The target was an aldose 1-epimerase family protein from Actinomadura madurae.

Target sequence: MDRGRYTYGGTEHQLDLSEPARDNAIHGLARWAPWTAAEHAPDRVRLTHRLLGTAGYPFRLDLEAEYALDAAEGLRVRMTARNTGTRTAPYGHGAHPYLTVGEPIDACAVTLGADRYQPVDERMIPSGPSLDVTGTQYDLRKGPVLSDRRIDSAFTGLNRDGAGRVWVTLAGAERTVRLWADEAHPWMMIFTADTTPDPRRGLGVEPMTCPPNAFASGEGVVDLEPGARFDGTWGIQAS

Starting minibinder sequence: DRFFFDDDDFRFFLDDDSFVILVDTAFFFFDDGTLFSEKSLLIIRKDGSMDLIILDDDDDVKLILSLNSDGELSIYN

Structure prediction before any mutation:
């Protein structure tokens, strides 16, 4: 693909690839952008970060992650970005939880109400338009037992409940874990963890604002105007 | 392949109480790059208690949000 290049507002940008083994990109553990502040309340913690811009992303954002625990509702995570700069900024976010029920996922049922999946090539670049899941291994709408399915794909066409939430359910023999995401997340990525050191012991369930390759393609990127704010919320429950 | 979870120091962990292990990442993205991320672990137990453990860049505990079985929240630094 574009090796971290993207065009926005008529300008080509280059994301920093100065550490290819770490910043080839998806290393996500870039310690140069840690959360720098916390605010406590009886039921929540709020972490903030001021992004001041870099050569590869010359935009200013105030970022916030708010974590709340509730006995009935489980974990709720609210992700917020506010454009504090003078230019409209391209924005997107995602989260990368791994769910587990304490057993290999092969015997677990996985439910995702998604009508379409995004095909990609070996470099995870979209290889065509999203496709109907019907009749494929990607049809998770009826909660099939995962079995030997190998999935590392983004899903869309999400079916939501009356509160606008899409749900992913991982159901084992004795335990069920569910993730939900609000309407700020039109994409859900599923990863069957085939390549982790302890393979297929958990399910990657990733609420996302954008599809794969969004900055290069322009698909799903949020145009965040100066002073504007974007909020997205997701959560995890167990039973 | 999901790099934010590819850290060999994290493993799925469960005992008699059932756990969810969560590695949470990043506000901003993309395809082949994350601008920054935050790691956390969520532990959910059969008695309804939960811990959210927020990690720093060295994978040391930065903050724990703890909900006991009576629904009372505590925060530890």
């Amino acid at each position: 693909m574009d090796r971290g290049r993207y065009t926005y507002g008529g300008t080509e940008h280059q994301l920093d690839l100065s550490e290819p083994a770490r910043d080839n990109a998806i290393h996500g553990l870039a310690r140069w952008a840690p959360w720098t502040a916390a605010e406590h309340a009886p039921d929540r913690v709020r972490l903030t970060h001021r992004l001041l811009g870099t050569a590869g992303y010359p935009f200013r954002l105030d970022l916030e992650a708010e974590y709340a625990l509730d006995a009935a509702e489980g974990l709720r995570v609210r992700m917020t970005a506010r454009n504090t700069g003078t230019r409209t900024a391209p924005y997107g976010h995602g989260a990368h939880p791994y769910l587990t029920v304490g057993e290999p996922i092969d015997a677990c049922a996985v439910t995702l109400g998604a009508d379409r999946y995004q095909p990609v090539d070996e470099r995870m670049i979209p290889s065509g338009p999203s496709l109907d899941v019907t009749g494929t291994q990607y049809d998770l709408r009826k909660g099939p037992v995962l079995s030997d399915r190998r999935i590392d794909s983004a899903f869309t066409g999400l079916n939501r409940d009356g509160a606008g939430r899409v749900w992913v359910t991982l159901a084992g023999a004795e335990r069920t874990v569910r993730l939900w995401a609000d309407e700020a997340h039109p994409w859900m990525m599923i990863f069957t963890a085939d390549t982790t050191p302890d393979p297929r012991r958990g399910l990657g369930v990733e609420p996302m604002t954008c599809p794969p390759n969004a900055f290069a393609s322009g698909e799903g990127v949020v145009d965040l105007e100066p002073g504007a704010r974007f909020d997205g919320t997701w959560g995890i429950q167990a039973s | 392949d999901r790099f934010f979870f590819d850290d060999d120091d994290f493993r799925f962990f469960l005992d008699d109480d059932s756990f969810v292990i969560l590695v949470d990442t990043a506000f901003f993205f993309f395809d082949d790059g994350t601008l920054f991320s935050e790691k956390s672990l969520l532990i959910i137990r059969k008695d309804g208690s939960m811990d959210l453990i927020i990690l720093d860049d060295d994978d040391d505990v930065k903050l724990i949000l703890s909900l006991n079985s009576d629904g009372e929240l505590s925060i530890y630094n």

All structures here were modeled, so every effect on binding is a prediction, not a measurement.

The first design changed the binder's F to Y at position 5 and D to P at position 57, which the structural model suggested left binding unaffected. Either ring at loop position 5 lay against the target's Y98 and T196, and the proline firmed up a faint contact with target R31. The pose shifted, but the starting sequence remained the incumbent.

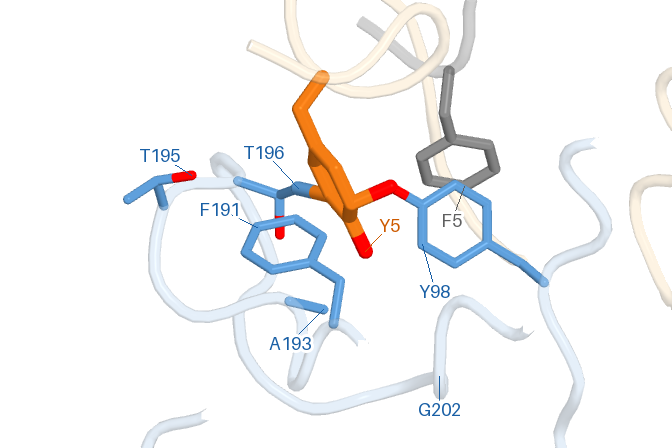
F to Y at position 5 near target Y98, F191 and T196, with the old side chain in gray (overlaid on the new pose), the new one in orange and target residues in blue. These views use one predicted model apiece and draw its polar contacts as dashes; only those that persist from model to model count as bonds in the text.

The bottom line on F to V at position 19 with F to D at position 30 was improved predicted binding. The binder's F19 had only grazed target T100, whereas V19 nestled against T100 and R175. The pose shifted, and the nearby binder backbone gained hydrogen bonds to target R175. The new aspartate merely brushed target F215, so the compact, strand-friendly valine seemed the likelier cause, though neither replacement was tested alone. Both were carried forward.

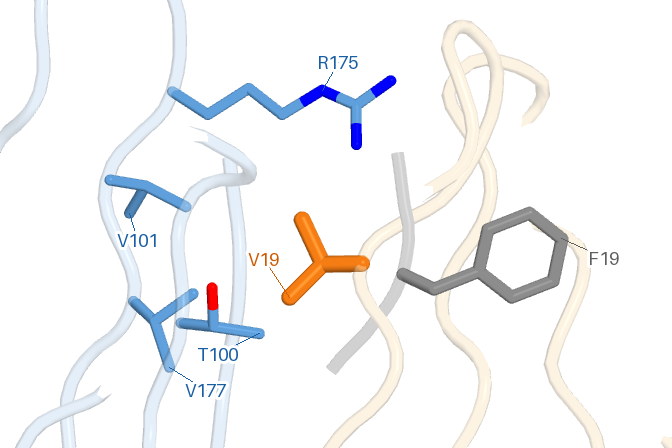
F to V at position 19, with target T100, V101 and R175.

With F to Q at position 10 and L to M at position 65, predicted recognition of the target matched the incumbent's. Glutamine kept the ring's contacts with target Y98 and T196, while the longer methionine added target Y67 and A68. Neither replacement was kept.

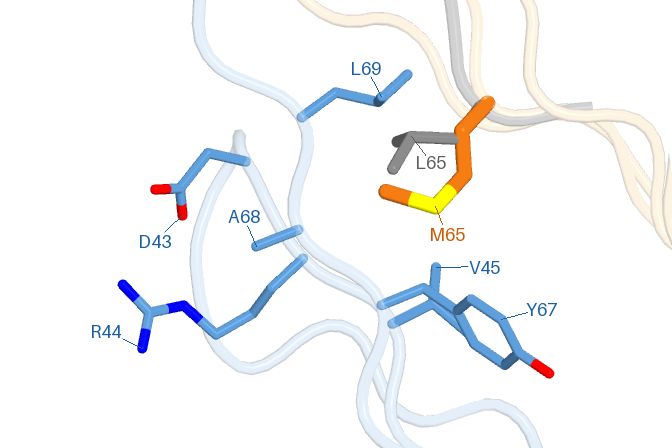
L to M at position 65, with target R44, V45, Y67 and L69.

A design with F to V at position 29 and L to F at position 65 was predicted to perform like the incumbent, which stayed. Valine still met target Y57 and picked up F215. The ring at position 65 covered leucine's patch, target R44, V45 and L69, and a little more, suggesting that this surface accepted several hydrophobic shapes.

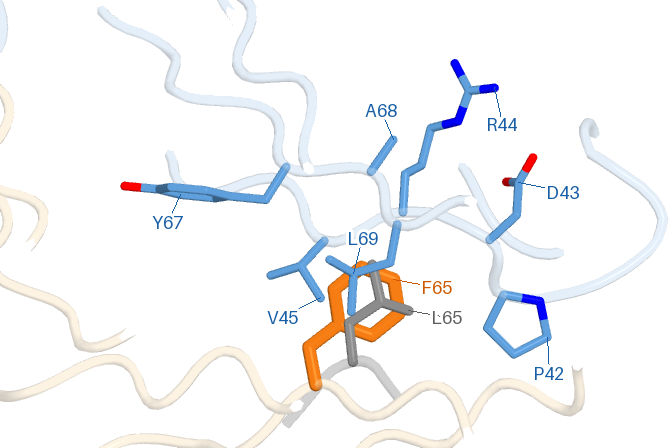
L to F at position 65, with target D43, R44, V45 and L69.

For F to L at position 10 and I to L at position 44, the computed verdict was neutral for binding. The binder's L10 lost touch with target Y98 and T196, while its L44 met target A238 as isoleucine had. The ring at position 10 therefore looked dispensable, and the incumbent stood.

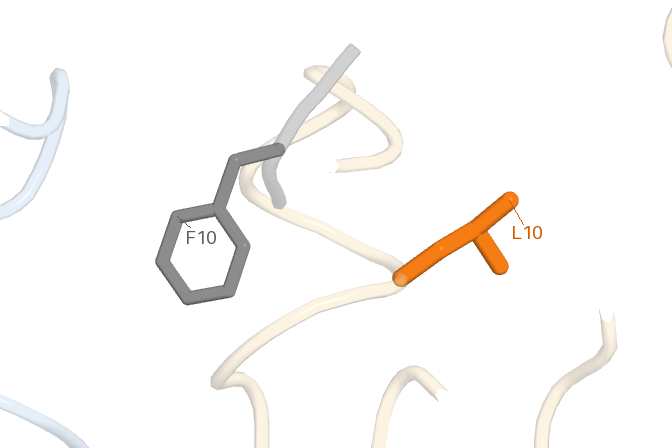
F to L at position 10, with the old binder overlaid on the new pose and no target residue near enough to draw.

Calculations indicated that L to Y at position 52 with L to R at position 73 was neutral toward complex formation. Tyrosine kept the same target neighbors, Y67, L69 and L75. Arginine formed a salt bridge with target D70 and a hydrogen bond to the backbone of target L69. Losses elsewhere, including the hydrogen bond from binder T25 to target Y67, may have offset these gains. The pair was dropped.

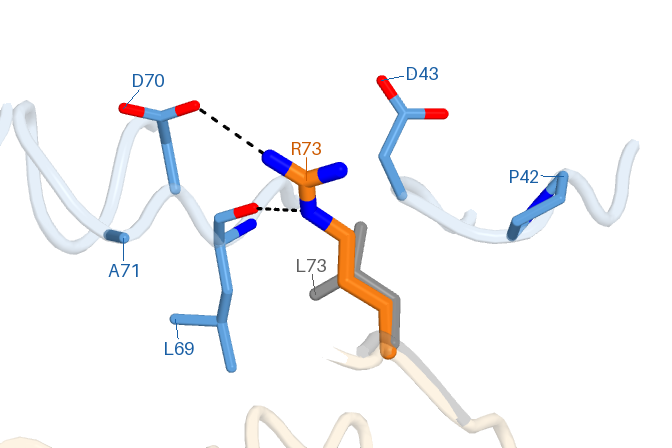
L to R at position 73, with target P42, D43, L69 and D70.

According to the structural model, E to I at position 38 with I to F at position 75 increased binding. Glutamate had rested on target L47 alone, while isoleucine also engaged W35 and Y67, a largely nonpolar patch that probably suited it better than a carboxylate. At position 75, a glancing touch on target P42 gave way to a ring lying against target H40 and V45. Binder S37 and K62 also gained hydrogen bonds to target W35. The credit could not be divided, and this design became the incumbent.

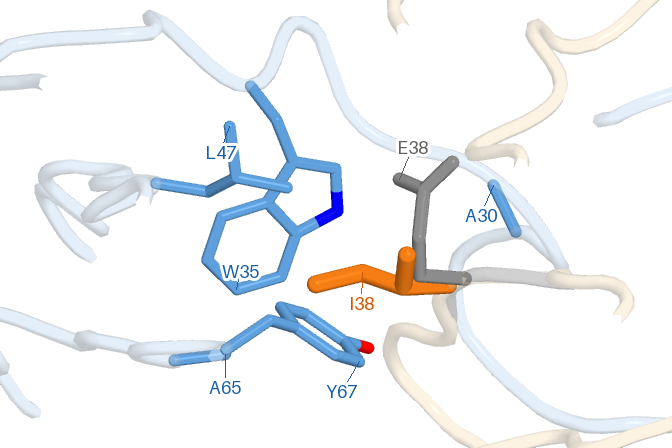
E to I at position 38, with target W35, L47 and Y67.

The upshot of D to T at position 7 with F to E at position 75 was poorer predicted binding. Threonine lost the aspartate's hydrogen bond to target Y98. Glutamate left target H40 and V45 for P42, and the backbone pairing of binder S74 with that proline disappeared. Either site could have been responsible, and both replacements were discarded.

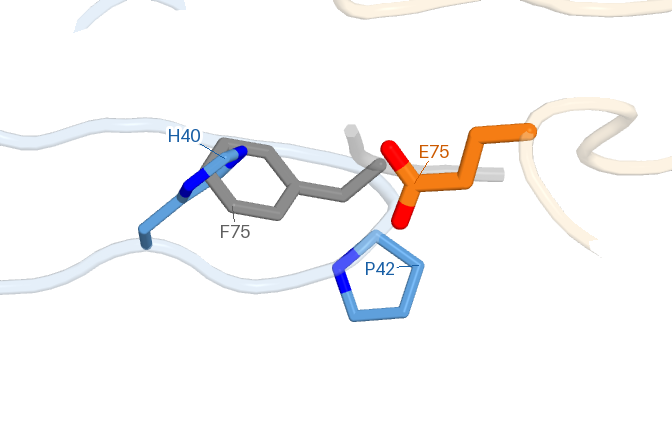
F to E at position 75, with target H40 and P42 and the old binder overlaid on the new pose.

With F to D at position 12 and L to E at position 73, modeled recognition was poorer than in the incumbent, which was retained. The binder's F12 had leaned on target Y98, R201 and G202, but aspartate found no lasting partner. Glutamate gave up target L69 and placed a negative charge beside target D43. Lost packing and charge repulsion were both plausible causes.

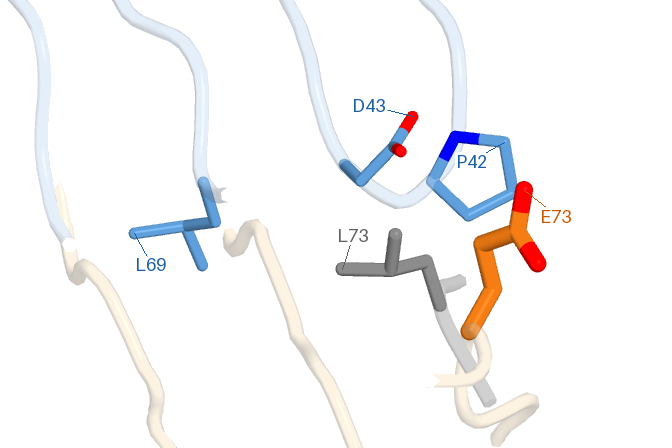
L to E at position 73, with target P42, D43 and L69.

A design with R to K at position 2 and D to E at position 31 was expected to bind like the incumbent and was not adopted. Position 2 had little contact either way. The binder's D31 had hydrogen-bonded to the backbone of target A214, F215 and A216, whereas the longer glutamate only rested on target N213. The contacts did not explain why that loss cost nothing.

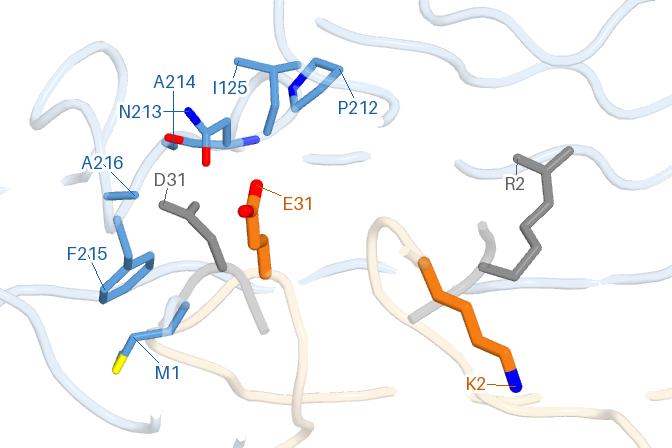
D to E at position 31 and R to K at position 2, with target N213, A214, F215 and A216.

For D to V at position 31 and F to M at position 36, the predicted verdict was neutral, so the incumbent stayed. Valine could not make the aspartate's hydrogen bonds, again suggesting that they were optional. Methionine kept the ring's contacts with target A33, H49 and L63, and exchanged target L51 for W35.

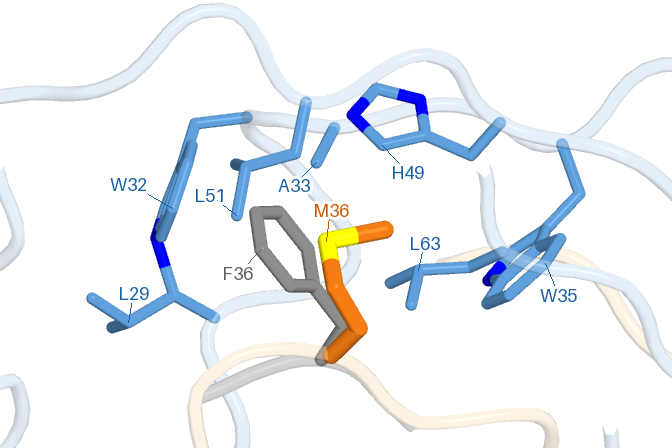
F to M at position 36, with target W35, H49, L51 and L63.

Calculations indicated that L to P at position 22 with F to I at position 28 favored complex formation. Both positions lay in the binder's first strand and kept their backbone hydrogen bonds, to target Y98 and G92 respectively. Proline often disrupts strands because it lacks an amide hydrogen, but its carbonyl can still accept a bond, and here it added packing against target Y98. Isoleucine kept target F215 while shedding the ring's packing against target G92, H93, G94 and M208. Relief of crowding was conceivable, but the contacts did not settle the cause. Both replacements joined the incumbent.

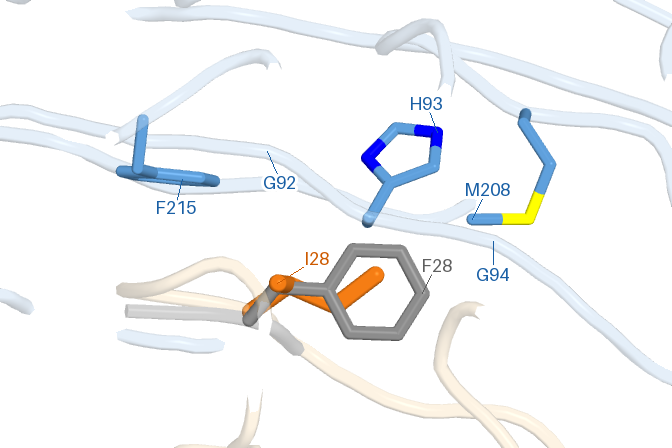
F to I at position 28, with target G92, H93, M208 and F215.

In the structural model, K to Y at position 39 with L to F at position 52 left binding unaffected. Tyrosine removed a positive charge beside target R31, which gained a salt bridge with binder D59, yet no benefit followed. Phenylalanine occupied leucine's place against target Y67, L69 and L75. Neither was retained.

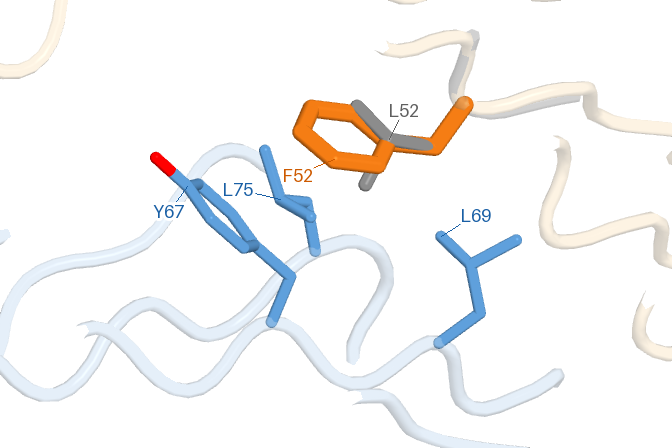
L to F at position 52, with target Y67, L69 and L75.

The bottom line on D to N at position 17 with I to L at position 38 was unchanged predicted binding, and the incumbent held. Position 17 bonded to target R175 through its own backbone, which asparagine preserved. Leucine reached target W35, L47 and Y67 just as isoleucine had, suggesting that hydrophobic character mattered more than branching.

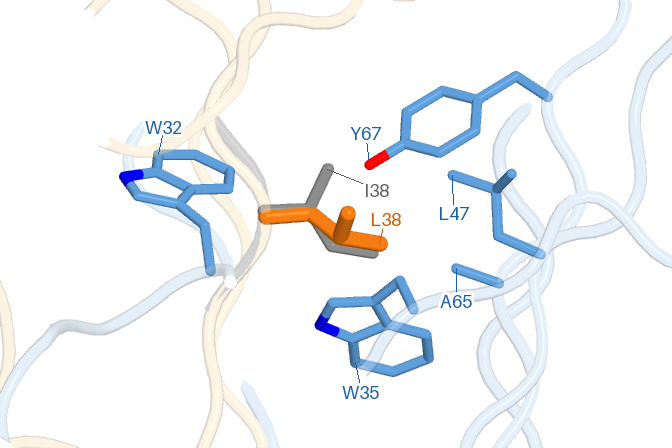
I to L at position 38, with target W35, L47 and Y67.

With R to L at position 2 and D to Q at position 17, computed recognition equaled the incumbent's. Neither residue at position 2 engaged the target consistently, and glutamine maintained the backbone hydrogen bond to target R175. The design was set aside.

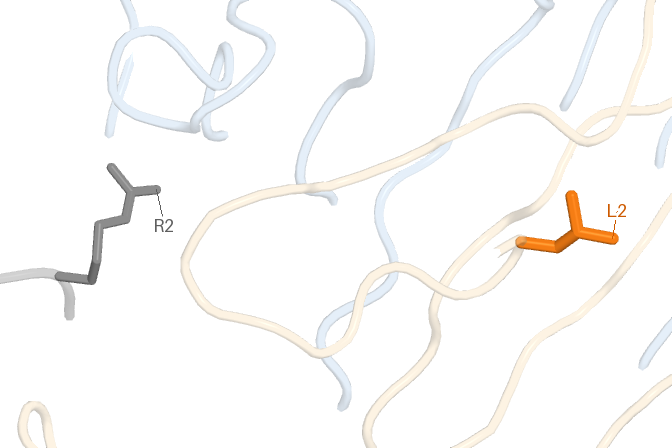
R to L at position 2, with the old binder overlaid on the new pose and no target residue near enough to draw.

A design with K to R at position 39 and S to R at position 40 was predicted to underperform the incumbent. The binder's R39 moved off target R31, while its R40 lay against target Y67 and hydrogen-bonded to it. The pose shifted, costing binder T25 its own bond to that tyrosine and binder L35 its contact with target Y57. Fitting a long arginine in place of serine may have displaced the binder, although that replacement was not isolated. Both were rejected.

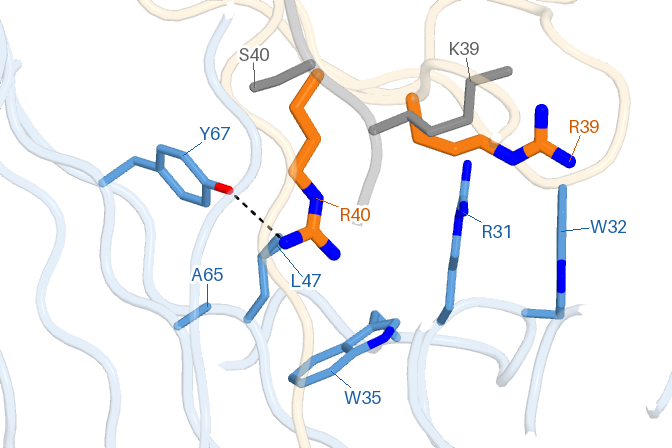
S to R at position 40 and K to R at position 39, with target R31, W32 and Y67.

For K to G at position 39 and L to F at position 63, the modeled verdict was neutral for binding. Glycine gave up both the contact with target R31 and the like-charge pairing, effects that may have canceled. Position 63 traded target V45 for A37 and L47. The incumbent remained.

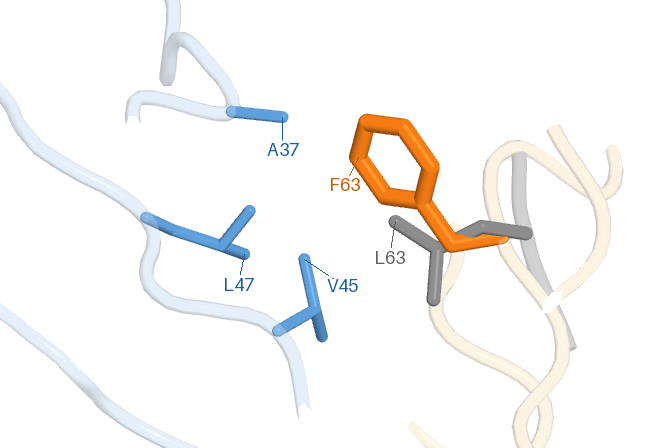
L to F at position 63, with target A37, V45 and L47.

Calculations indicated that F to L at position 5 with D to Y at position 30 neither favored nor disfavored complex formation. Leucine met target Y98 instead of A95, H96 and M208. Tyrosine kept target F215 and added L15, suggesting that position 30 did not require a negative charge. Neither replacement was kept.

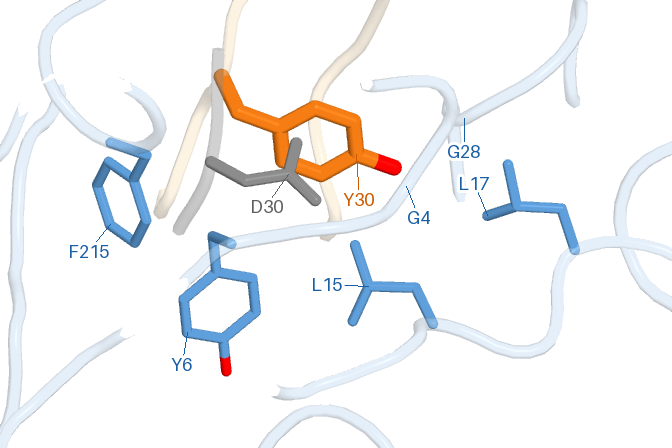
D to Y at position 30, with target Y6, L15 and F215.

The best design overall combined F to V at position 19, L to P at position 22, F to I at position 28, F to D at position 30, E to I at position 38 and I to F at position 75. It was predicted to bind far better than the start, and its interface was modeled with confidence.

Final sequence: DRFFFDDDDFRFFLDDDSVVIPVDTAFIFDDDGTLFSIKSLLIIRKDGSMDLIILDDDDDVKLILSLNSDGELSFYN

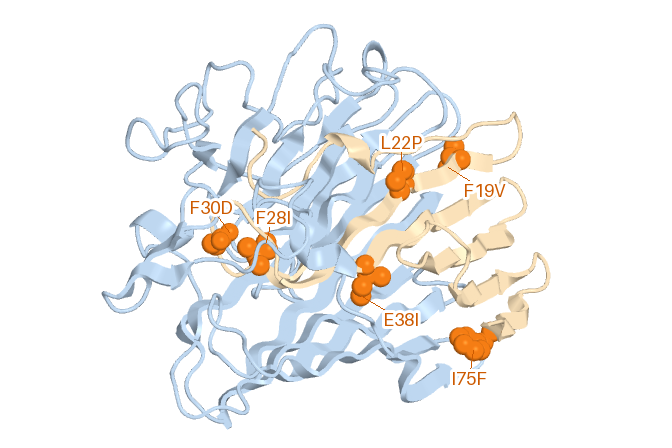
The whole final complex, with the target in pale blue, the binder in pale orange and side chains that differ from the start as orange spheres.

The predictions favored a binder whose first strand paired its backbone with target G92, G94, H96 and Y98, and carried compact nonpolar side chains at positions 19, 22 and 28. They also favored isoleucine or leucine at position 38, facing target W35, L47 and Y67, and phenylalanine at position 75, facing target H40 and V45. Because replacements came in pairs, each of these preferences remained an inference.

Binder positions 36, 52, 63 and 65 supplied further packing and accepted the other sizable hydrophobic residues tried. Positions 2, 10, 17 and 31 were tolerant, and extra contacts alone often brought no predicted gain.

The designs predicted to bind worse suggested what to avoid: acidic residues in place of the binder's F12, L73 or F75, loss of the hydrogen bond from binder D7 to target Y98, and adjacent arginines at binder positions 39 and 40.